# Mutating a minibinder against a DUF2190 family protein

The target is a DUF2190 family protein, or possibly one domain of it. Its binding site consists largely of loops, with several strands contributing.

Target sequence: MANTIFIAPAGKKIDVTELPAADTILPGTVGVLNNGNVALAGASAAGIKYIVGENVLGEIDQPYSAGETVQCHRPQSGEYYMVRLAASQTIARNAPLATAANGLVTAAGSNPVVAFADEAVTTGAGQTALIRVYIK

Starting sequence of the 85-residue minibinder: QEYQSIDKQTEEELKKMTSDELADTIFLAFLIGREDYGIVAFNLLSEKDKERVRKDLKEALNDERNRKVAIRALKELFGEDYENQ

Folding the sequences together gives this model.
Amino acid sequence: MANTIFIAPAGKKIDVTELPAADTILPGTVGVLNNGNVALAGASAAGIKYIVGENVLGEIDQPYSAGETVQCHRPQSGEYYMVRLAASQTIARNAPLATAANGLVTAAGSNPVVAFADEAVTTGAGQTALIRVYIK
Amino acid sequence: QEYQSIDKQTEEELKKMTSDELADTIFLAFLIGREDYGIVAFNLLSEKDKERVRKDLKEALNDERNRKVAIRALKELFGEDYENQ
Repeated sequence: MANTIFIAPAGKKIDVTELPAADTILPGTVGVLNNGNVALAGASAAGIKYIVGENVLGEIDQPYSAGETVQCHRPQSGEYYMVRLAASQTIARNAPLATAANGLVTAAGSNPVVAFADEAVTTGAGQTALIRVYIK
Repeated sequence: QEYQSIDKQTEEELKKMTSDELADTIFLAFLIGREDYGIVAFNLLSEKDKERVRKDLKEALNDERNRKVAIRALKELFGEDYENQ
């Protein structure tokens, strides 16, 4: 079970930038730039998106508080990440994903694609889940 | 667009959310230890949607990654204790 946000390729030099959090931000969510801060992406976000990395304390379920320095991945083709899938989803492997509210991901439909599922995951009405994704 | 907040929306803002958005909010709130906020979001659900959440949290007891959050949520929202299973 992965306990990090960046998964693969192992040992790759990754492109990380540091930005202050606009509000409470959970690792494994999708971020956007907002007035010099990283904020959670809203649904169907277009444009430049970050994947929020684990808190400096090393826990993937530990949120950043407003004003804290956030490890923001600029995802690149061929990379694999853990991201958080919204409730009430049925996702097949290779499905395109777009942003949902609170920086979660959801099935893309016709919306801008942020990543592709690297595993099949089902979420019910009462849970979100980490899902491994890849960047194409 | 207003930036998103996973634990600082007012009750009026939460009332504007769909059932699926509230479900996300509830789970994330329990995940990060903001149970007070999760309870407010939960209480906005219809009784039908509360029961859907309960059933799904019970299924989540079988998910190694989500089990701890599911235990806490079932206890705090429904008074059901699965900690010793």

All structures here are computed rather than measured, as is every judgment of whether a mutation helps, harms or preserves binding.

In the starting model, the binder's N-terminal loop lies against target Asp23, Thr24 and Leu40. Helix 2 covers target Leu26 and Leu104, while helices 4 and 5 meet the target loop from Gly124 to Thr128.

Each mutant is compared with the parent sequence, meaning the best design so far. Residues belong to the binder unless marked as the target's.

## Gln9 to tyrosine

Should the mutant with tyrosine in place of Gln9 be considered a downgrade from the parent sequence?

Result: Yes, a large predicted downgrade. Gln9 sits in the N-terminal loop without a lasting target contact, yet the mutant has no reliable bound model. The contacts do not explain this.

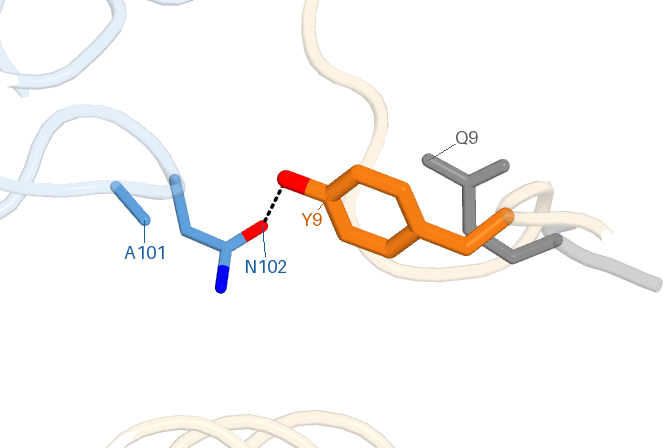
Tyrosine in place of Gln9 near target Ala101 and Asn102, with the old side chain gray, the new one orange and target residues blue. Each close-up shows one of several predicted models, with close polar atoms joined by dashes; some don't hold up in repeat predictions, and the text doesn't count them.

## Asn66 to glutamine

What does glutamine in place of Asn66 do to binding?

Result: It greatly weakens predicted binding. Asn66, in helix 5, hydrogen-bonds to target Gln127 and the backbone of target Thr128. Glutamine offers the same amide one carbon farther out, but in this background the binder's placement becomes uncertain.

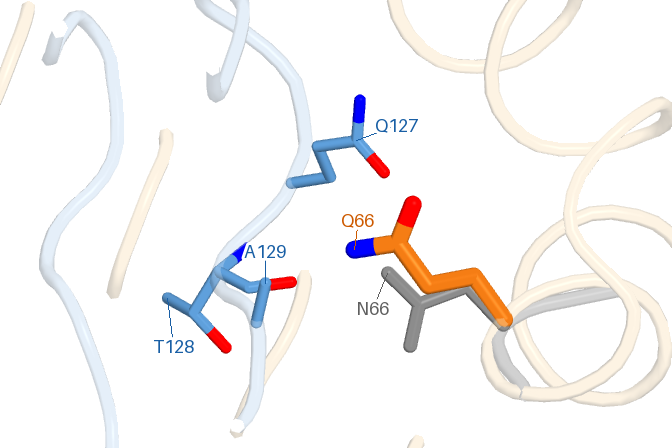
Glutamine in place of Asn66, overlaid on the parent's pose beside target Gln127 and Thr128.

## Asp7 to leucine

Does the mutant with leucine in place of Asp7 gain or lose affinity?

Result: It loses much of its predicted affinity. Asp7, in the N-terminal loop, rests against target Thr24 and hydrogen-bonds to it, despite the nearby negative charge of target Asp23. Leucine removes both the repulsion and the hydrogen-bonding group, and no dependable complex emerges.

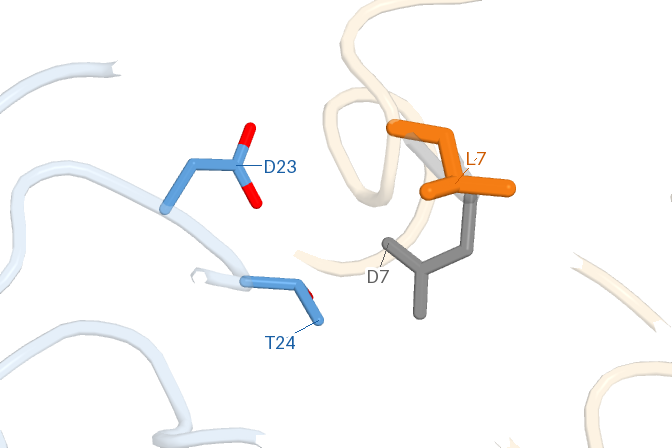
Leucine in place of Asp7, overlaid on the parent's pose beside target Asp23 and Thr24.

## Asp7 to alanine

Is alanine in place of Asp7 a downgrade?

Result: Yes, a severe one is predicted, again without a clear binding mode. Since a small side chain also fares badly, lost polar contact with target Thr24 seems a likelier cause than leucine's bulk.

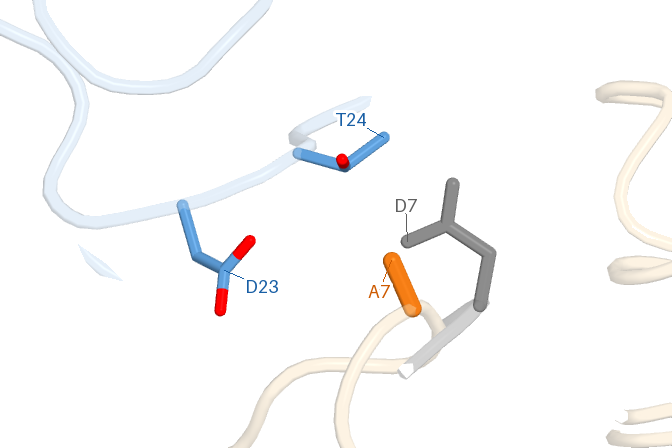
Alanine in place of Asp7, with target Asp23 and Thr24.

## Val53 to leucine, Asp56 to valine, Arg65 to tyrosine

What happens to binding with leucine in place of Val53, valine in place of Asp56 and tyrosine in place of Arg65?

Result: Predicted binding weakens sharply. In the parent, Val53 grazes target Ala125 and Gly126, Asp56 hydrogen-bonds to that glycine's backbone, and Arg65 lies against target Met1 and Leu130. The mutant cannot be placed reliably, and the three effects cannot be separated.

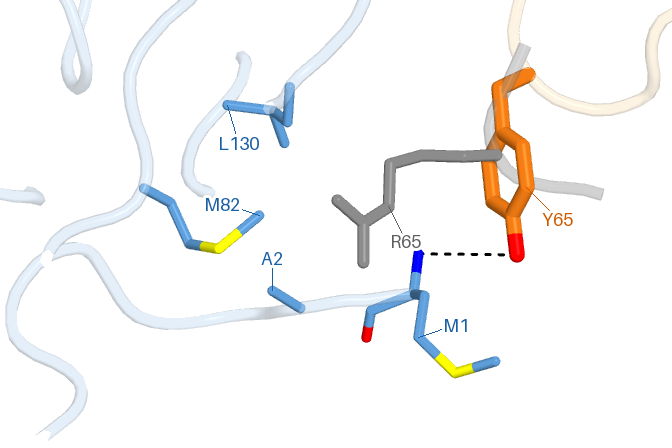
Tyrosine in place of Arg65, with target Met1, Ala2 and Leu130.

## Asp7 to glutamate

Is affinity gained or lost with glutamate in place of Asp7?

Result: A large loss is predicted, and the bound arrangement is uncertain. Glutamate keeps the charge but adds length. Together, the three substitutions suggest that contact with target Thr24 needs a polar group at aspartate's short reach.

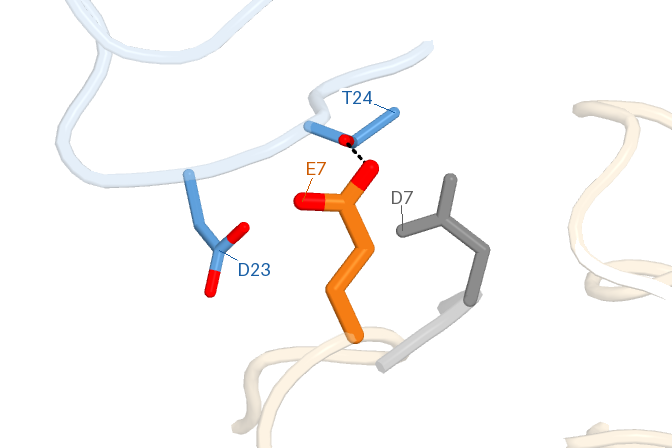
Glutamate in place of Asp7, with target Asp23 and Thr24.

## Leu57 to valine

Does valine in place of Leu57 count as a downgrade?

Result: Yes, a major computed downgrade, with no trustworthy complex. Leu57 meets target Gly126 from helix 4. Valine is shorter and less suited to helices, so it may miss this contact or unsettle the helix.

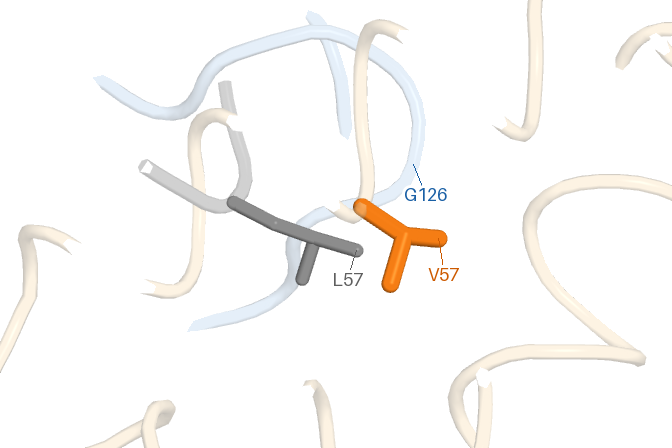
Valine in place of Leu57, with target Gly126.

## Ile6 to asparagine, Ile32 to tryptophan, Val53 to serine

How does binding respond to asparagine in place of Ile6, tryptophan in place of Ile32 and serine in place of Val53?

Result: It is predicted to weaken greatly. Both isoleucines touch target Leu26, and Ile32 also meets target Pro63. Added polarity or bulk could disrupt this nonpolar patch, but with three mutations and no reliable structure, the cause stays open.

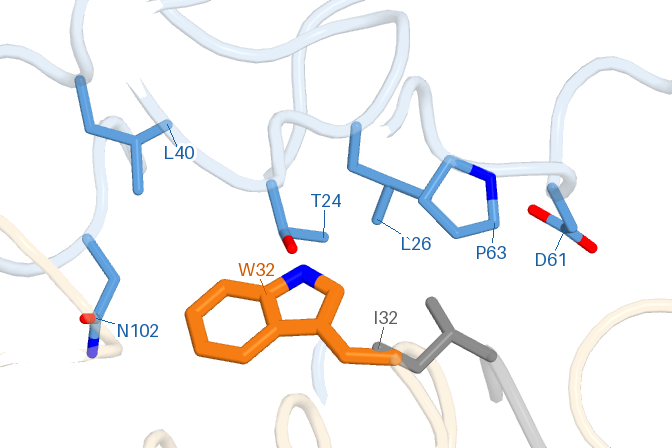
Tryptophan in place of Ile32, with target Leu26, Asp61 and Pro63.

## Asp56 to serine, Asn66 to glutamine, Glu83 to aspartate

Does affinity rise or fall with serine in place of Asp56, glutamine in place of Asn66 and aspartate in place of Glu83?

Result: Predicted affinity rises, and this mutant becomes the parent sequence. Ser56 keeps aspartate's contacts and adds hydrogen bonds to target Gln127 and the backbone of target Ala125. Gln66 bonds as asparagine does, Asp83 makes no lasting contact, and Phe27 now reaches target Gly126.

A small hydroxyl side chain may fit this loop better, though no mutant tests serine alone. Gln66, harmful by itself, is tolerated in this combination.

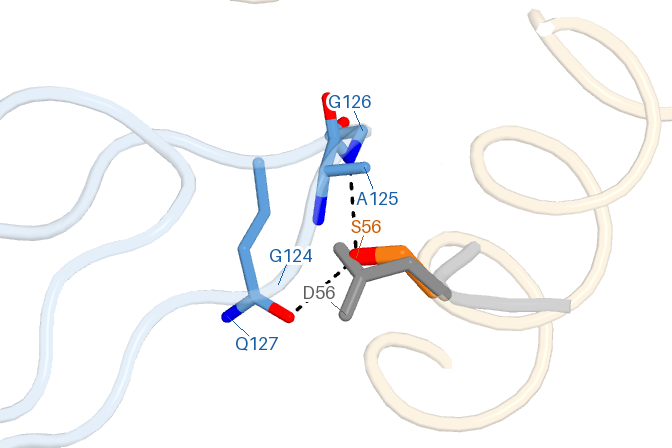
Serine in place of Asp56, with target Gly124 through Gln127.

## Gln4 to serine

Is serine in place of Gln4 a step down from the parent sequence?

Result: Yes, the predicted drop is large. Serine keeps a hydrogen bond to the backbone of target Asn102, and position 4 gains backbone bonds with target Leu40 and Ala41. However, it no longer rests on target Gly42, and Ile6 and Asp7 lose their packing against target Thr24. The lost packing may outweigh the new contacts.

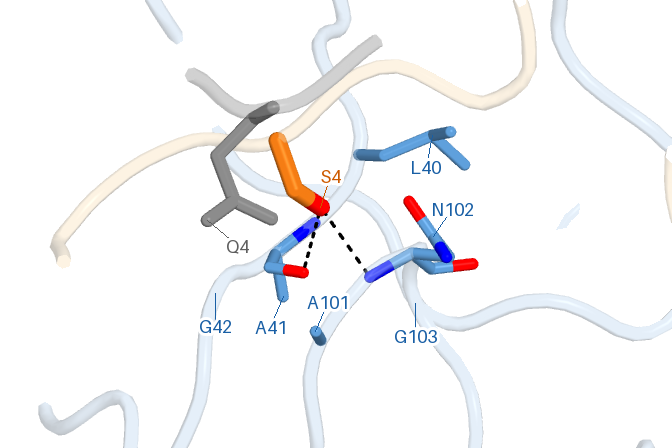
Serine in place of Gln4, with target Leu40, Ala41, Gly42 and Asn102.

## Ile6 to methionine

What does methionine in place of Ile6 do to binding?

Result: It strengthens predicted binding and is carried forward. This loop position still touches target Thr24 and Leu26 but trades target Asn102 for target Leu40. The longer, flexible side chain plausibly bridges the two leucines better.

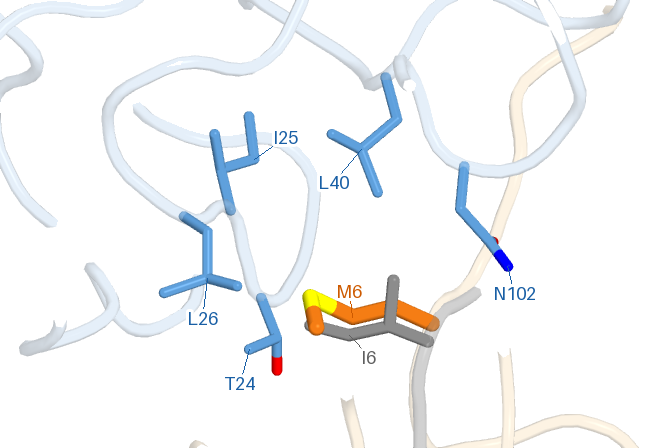
Methionine in place of Ile6, with target Thr24, Leu26 and Leu40.

## Glu21 to lysine, Asp24 to asparagine, Leu31 to methionine

Does the binder gain or lose affinity with lysine in place of Glu21, asparagine in place of Asp24 and methionine in place of Leu31?

Result: A heavy loss is predicted. In the parent's helix 2, Glu21 skims target Ala101, Asp24 hydrogen-bonds to the backbone of target Ala87, and Leu31 contacts target Asp61. Neutral asparagine might accept that bond less well, but the mutant's placement is uncertain and no single mutation can be blamed.

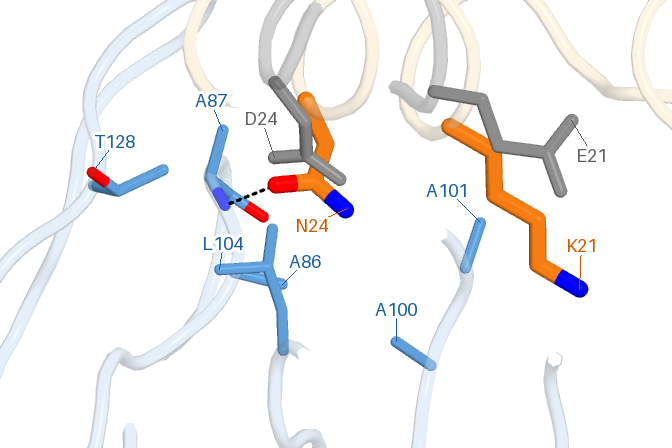
Asparagine in place of Asp24 and lysine in place of Glu21, with target Ala87, Ala101 and Leu104.

## Gln66 to asparagine

Should asparagine in place of Gln66 be considered a downgrade?

Result: Yes, a large predicted one, although it restores the starting residue. Asparagine keeps the backbone bond to target Thr128 but loses the bond to target Gln127, and Asp20 loses its bond to target Ser88. Glutamine's extra reach appears useful in this background.

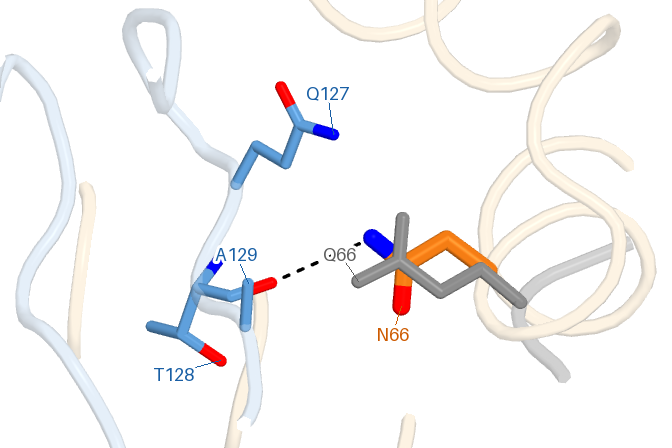
Asparagine in place of Gln66, with target Gln127 and Thr128.

## Ala23 to glycine

How does glycine in place of Ala23 affect binding?

Result: It greatly strengthens predicted binding and joins the parent sequence. Either residue, in helix 2, only brushes the target near its Ala87. Val53 gains packing against target Ala125, while Ser56 loses hydrogen bonds to target Gly126 and Gln127, and Met6 leaves target Thr24. Removing a methyl group may let the target loop settle differently, but the contacts do not explain so large a gain.

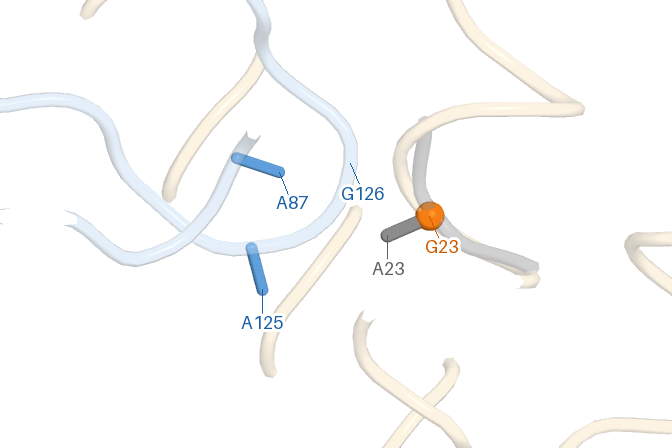
Glycine in place of Ala23, with target Ala87, Ala125 and Gly126.

## Arg65 to isoleucine

Does isoleucine in place of Arg65 raise or lower affinity?

Result: It lowers computed affinity steeply. Arg65 extends from helix 5 to target Met1 and Leu130 and hydrogen-bonds to the backbone of target Ala2. Isoleucine keeps none of these contacts, probably because it is shorter and lacks a polar tip.

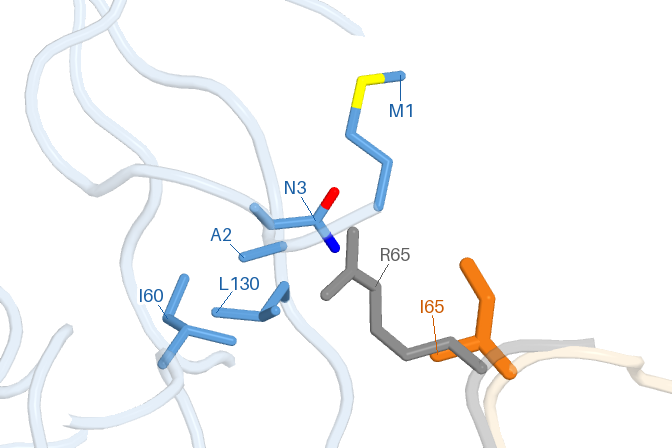
Isoleucine in place of Arg65, with target Met1, Ala2 and Leu130.

## Val53 to leucine

Is the mutant with leucine in place of Val53 a downgrade?

Result: Yes, it is predicted to be far worse. Valine contacts target Ala125 and Gly126, whereas leucine keeps only the glycine. The N-terminal loop also changes partners, with Met6 losing target Leu26 and Leu40. Extra bulk on helix 4 may shift the whole binder.

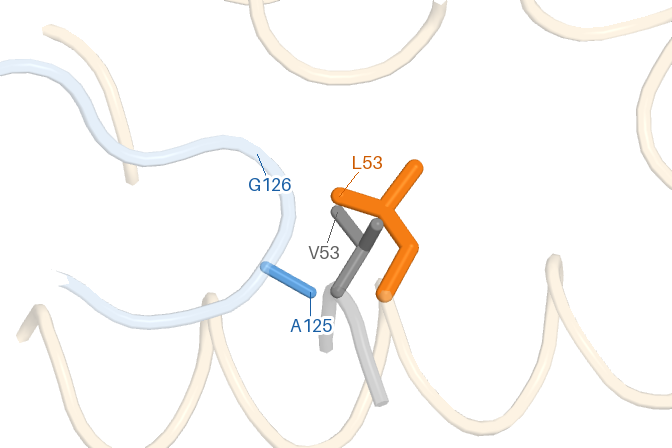
Leucine in place of Val53, with target Ala125 and Gly126.

## Gln66 to asparagine alongside Gly23

What does asparagine in place of Gln66 do now that the parent carries Gly23?

Result: Predicted binding holds about steady, and the parent keeps Gln66. This time asparagine retains the hydrogen bonds to both target Gln127 and Thr128, and Ser56 also bonds to that glutamine. The preferred amide length apparently depends on the surrounding sequence.

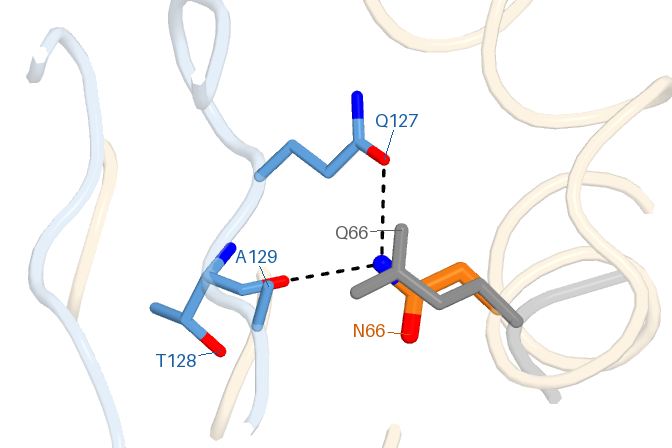
Asparagine in place of Gln66, with target Gln127, Thr128 and Ala129.

## Glu2 to lysine, Ile32 to valine, Leu57 to glutamine

Is affinity gained or lost with lysine in place of Glu2, valine in place of Ile32 and glutamine in place of Leu57?

Result: Much of the predicted affinity is lost. Position 2 gives up a marginal contact with target Asn34, Val32 still touches target Leu26 and Pro63, and Gln57 adds a bond to the backbone of target Gly126. Meanwhile, Tyr3 loses target Ala22 and Ala39, and Gln4 loses target Ala101. Looser N-terminal packing may be responsible, but it cannot be traced to one mutation.

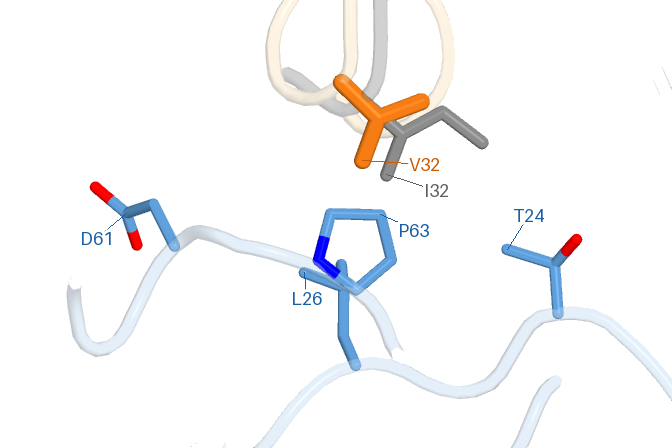
Valine in place of Ile32, with target Leu26 and Pro63.

## What this target wants from a binder

The best design overall carries Met6, Gly23, Ser56, Gln66 and Asp83, and is predicted to bind far better than the start.

Final sequence: QEYQSMDKQTEEELKKMTSDELGDTIFLAFLIGREDYGIVAFNLLSEKDKERVRKSLKEALNDERQRKVAIRALKELFGEDYDNQ

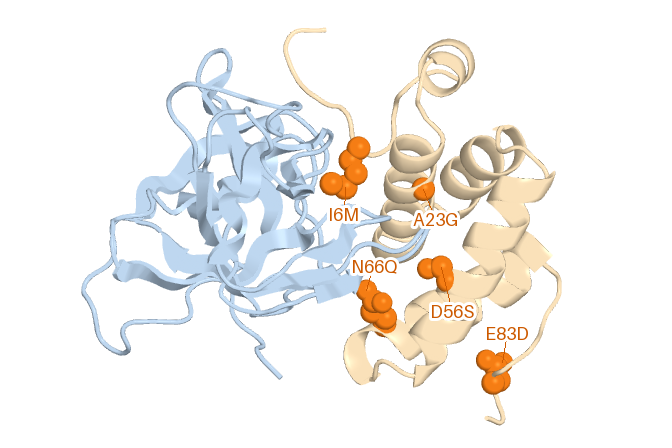
The final complex, with the target pale blue, the binder pale orange and side chains that differ from the start as orange spheres.

In the N-terminal loop, the predictions favor methionine at position 6 across target Leu26 and Leu40, aspartate at 7 against target Thr24, and glutamine at 4. Tyr3 adds packing, while Ser5 and Lys8 offer target Asp23 a hydrogen bond and a salt bridge, though these three go untested.

In helix 2, they favor glycine at 23. The modelled interface also uses nonpolar Phe27, Leu28, Leu31 and Ile32 and hydrogen bonds from Asp20 and Asp24, none tested individually.

Along the target loop from Gly124 to Thr128, they favor compact valine at 53, leucine at 57 and, within the combination tested, serine at 56. Position 66 appears to need an amide that reaches both target Gln127 and Thr128. Long, polar Arg65 suits the target's N-terminus.

The predictions argue against replacing Asp7, enlarging Val53, shortening Gln4 or Arg65, or placing tyrosine at 9. They also caution against trading packing for extra hydrogen bonds, or assuming that a conservative mutation behaves alike in every background.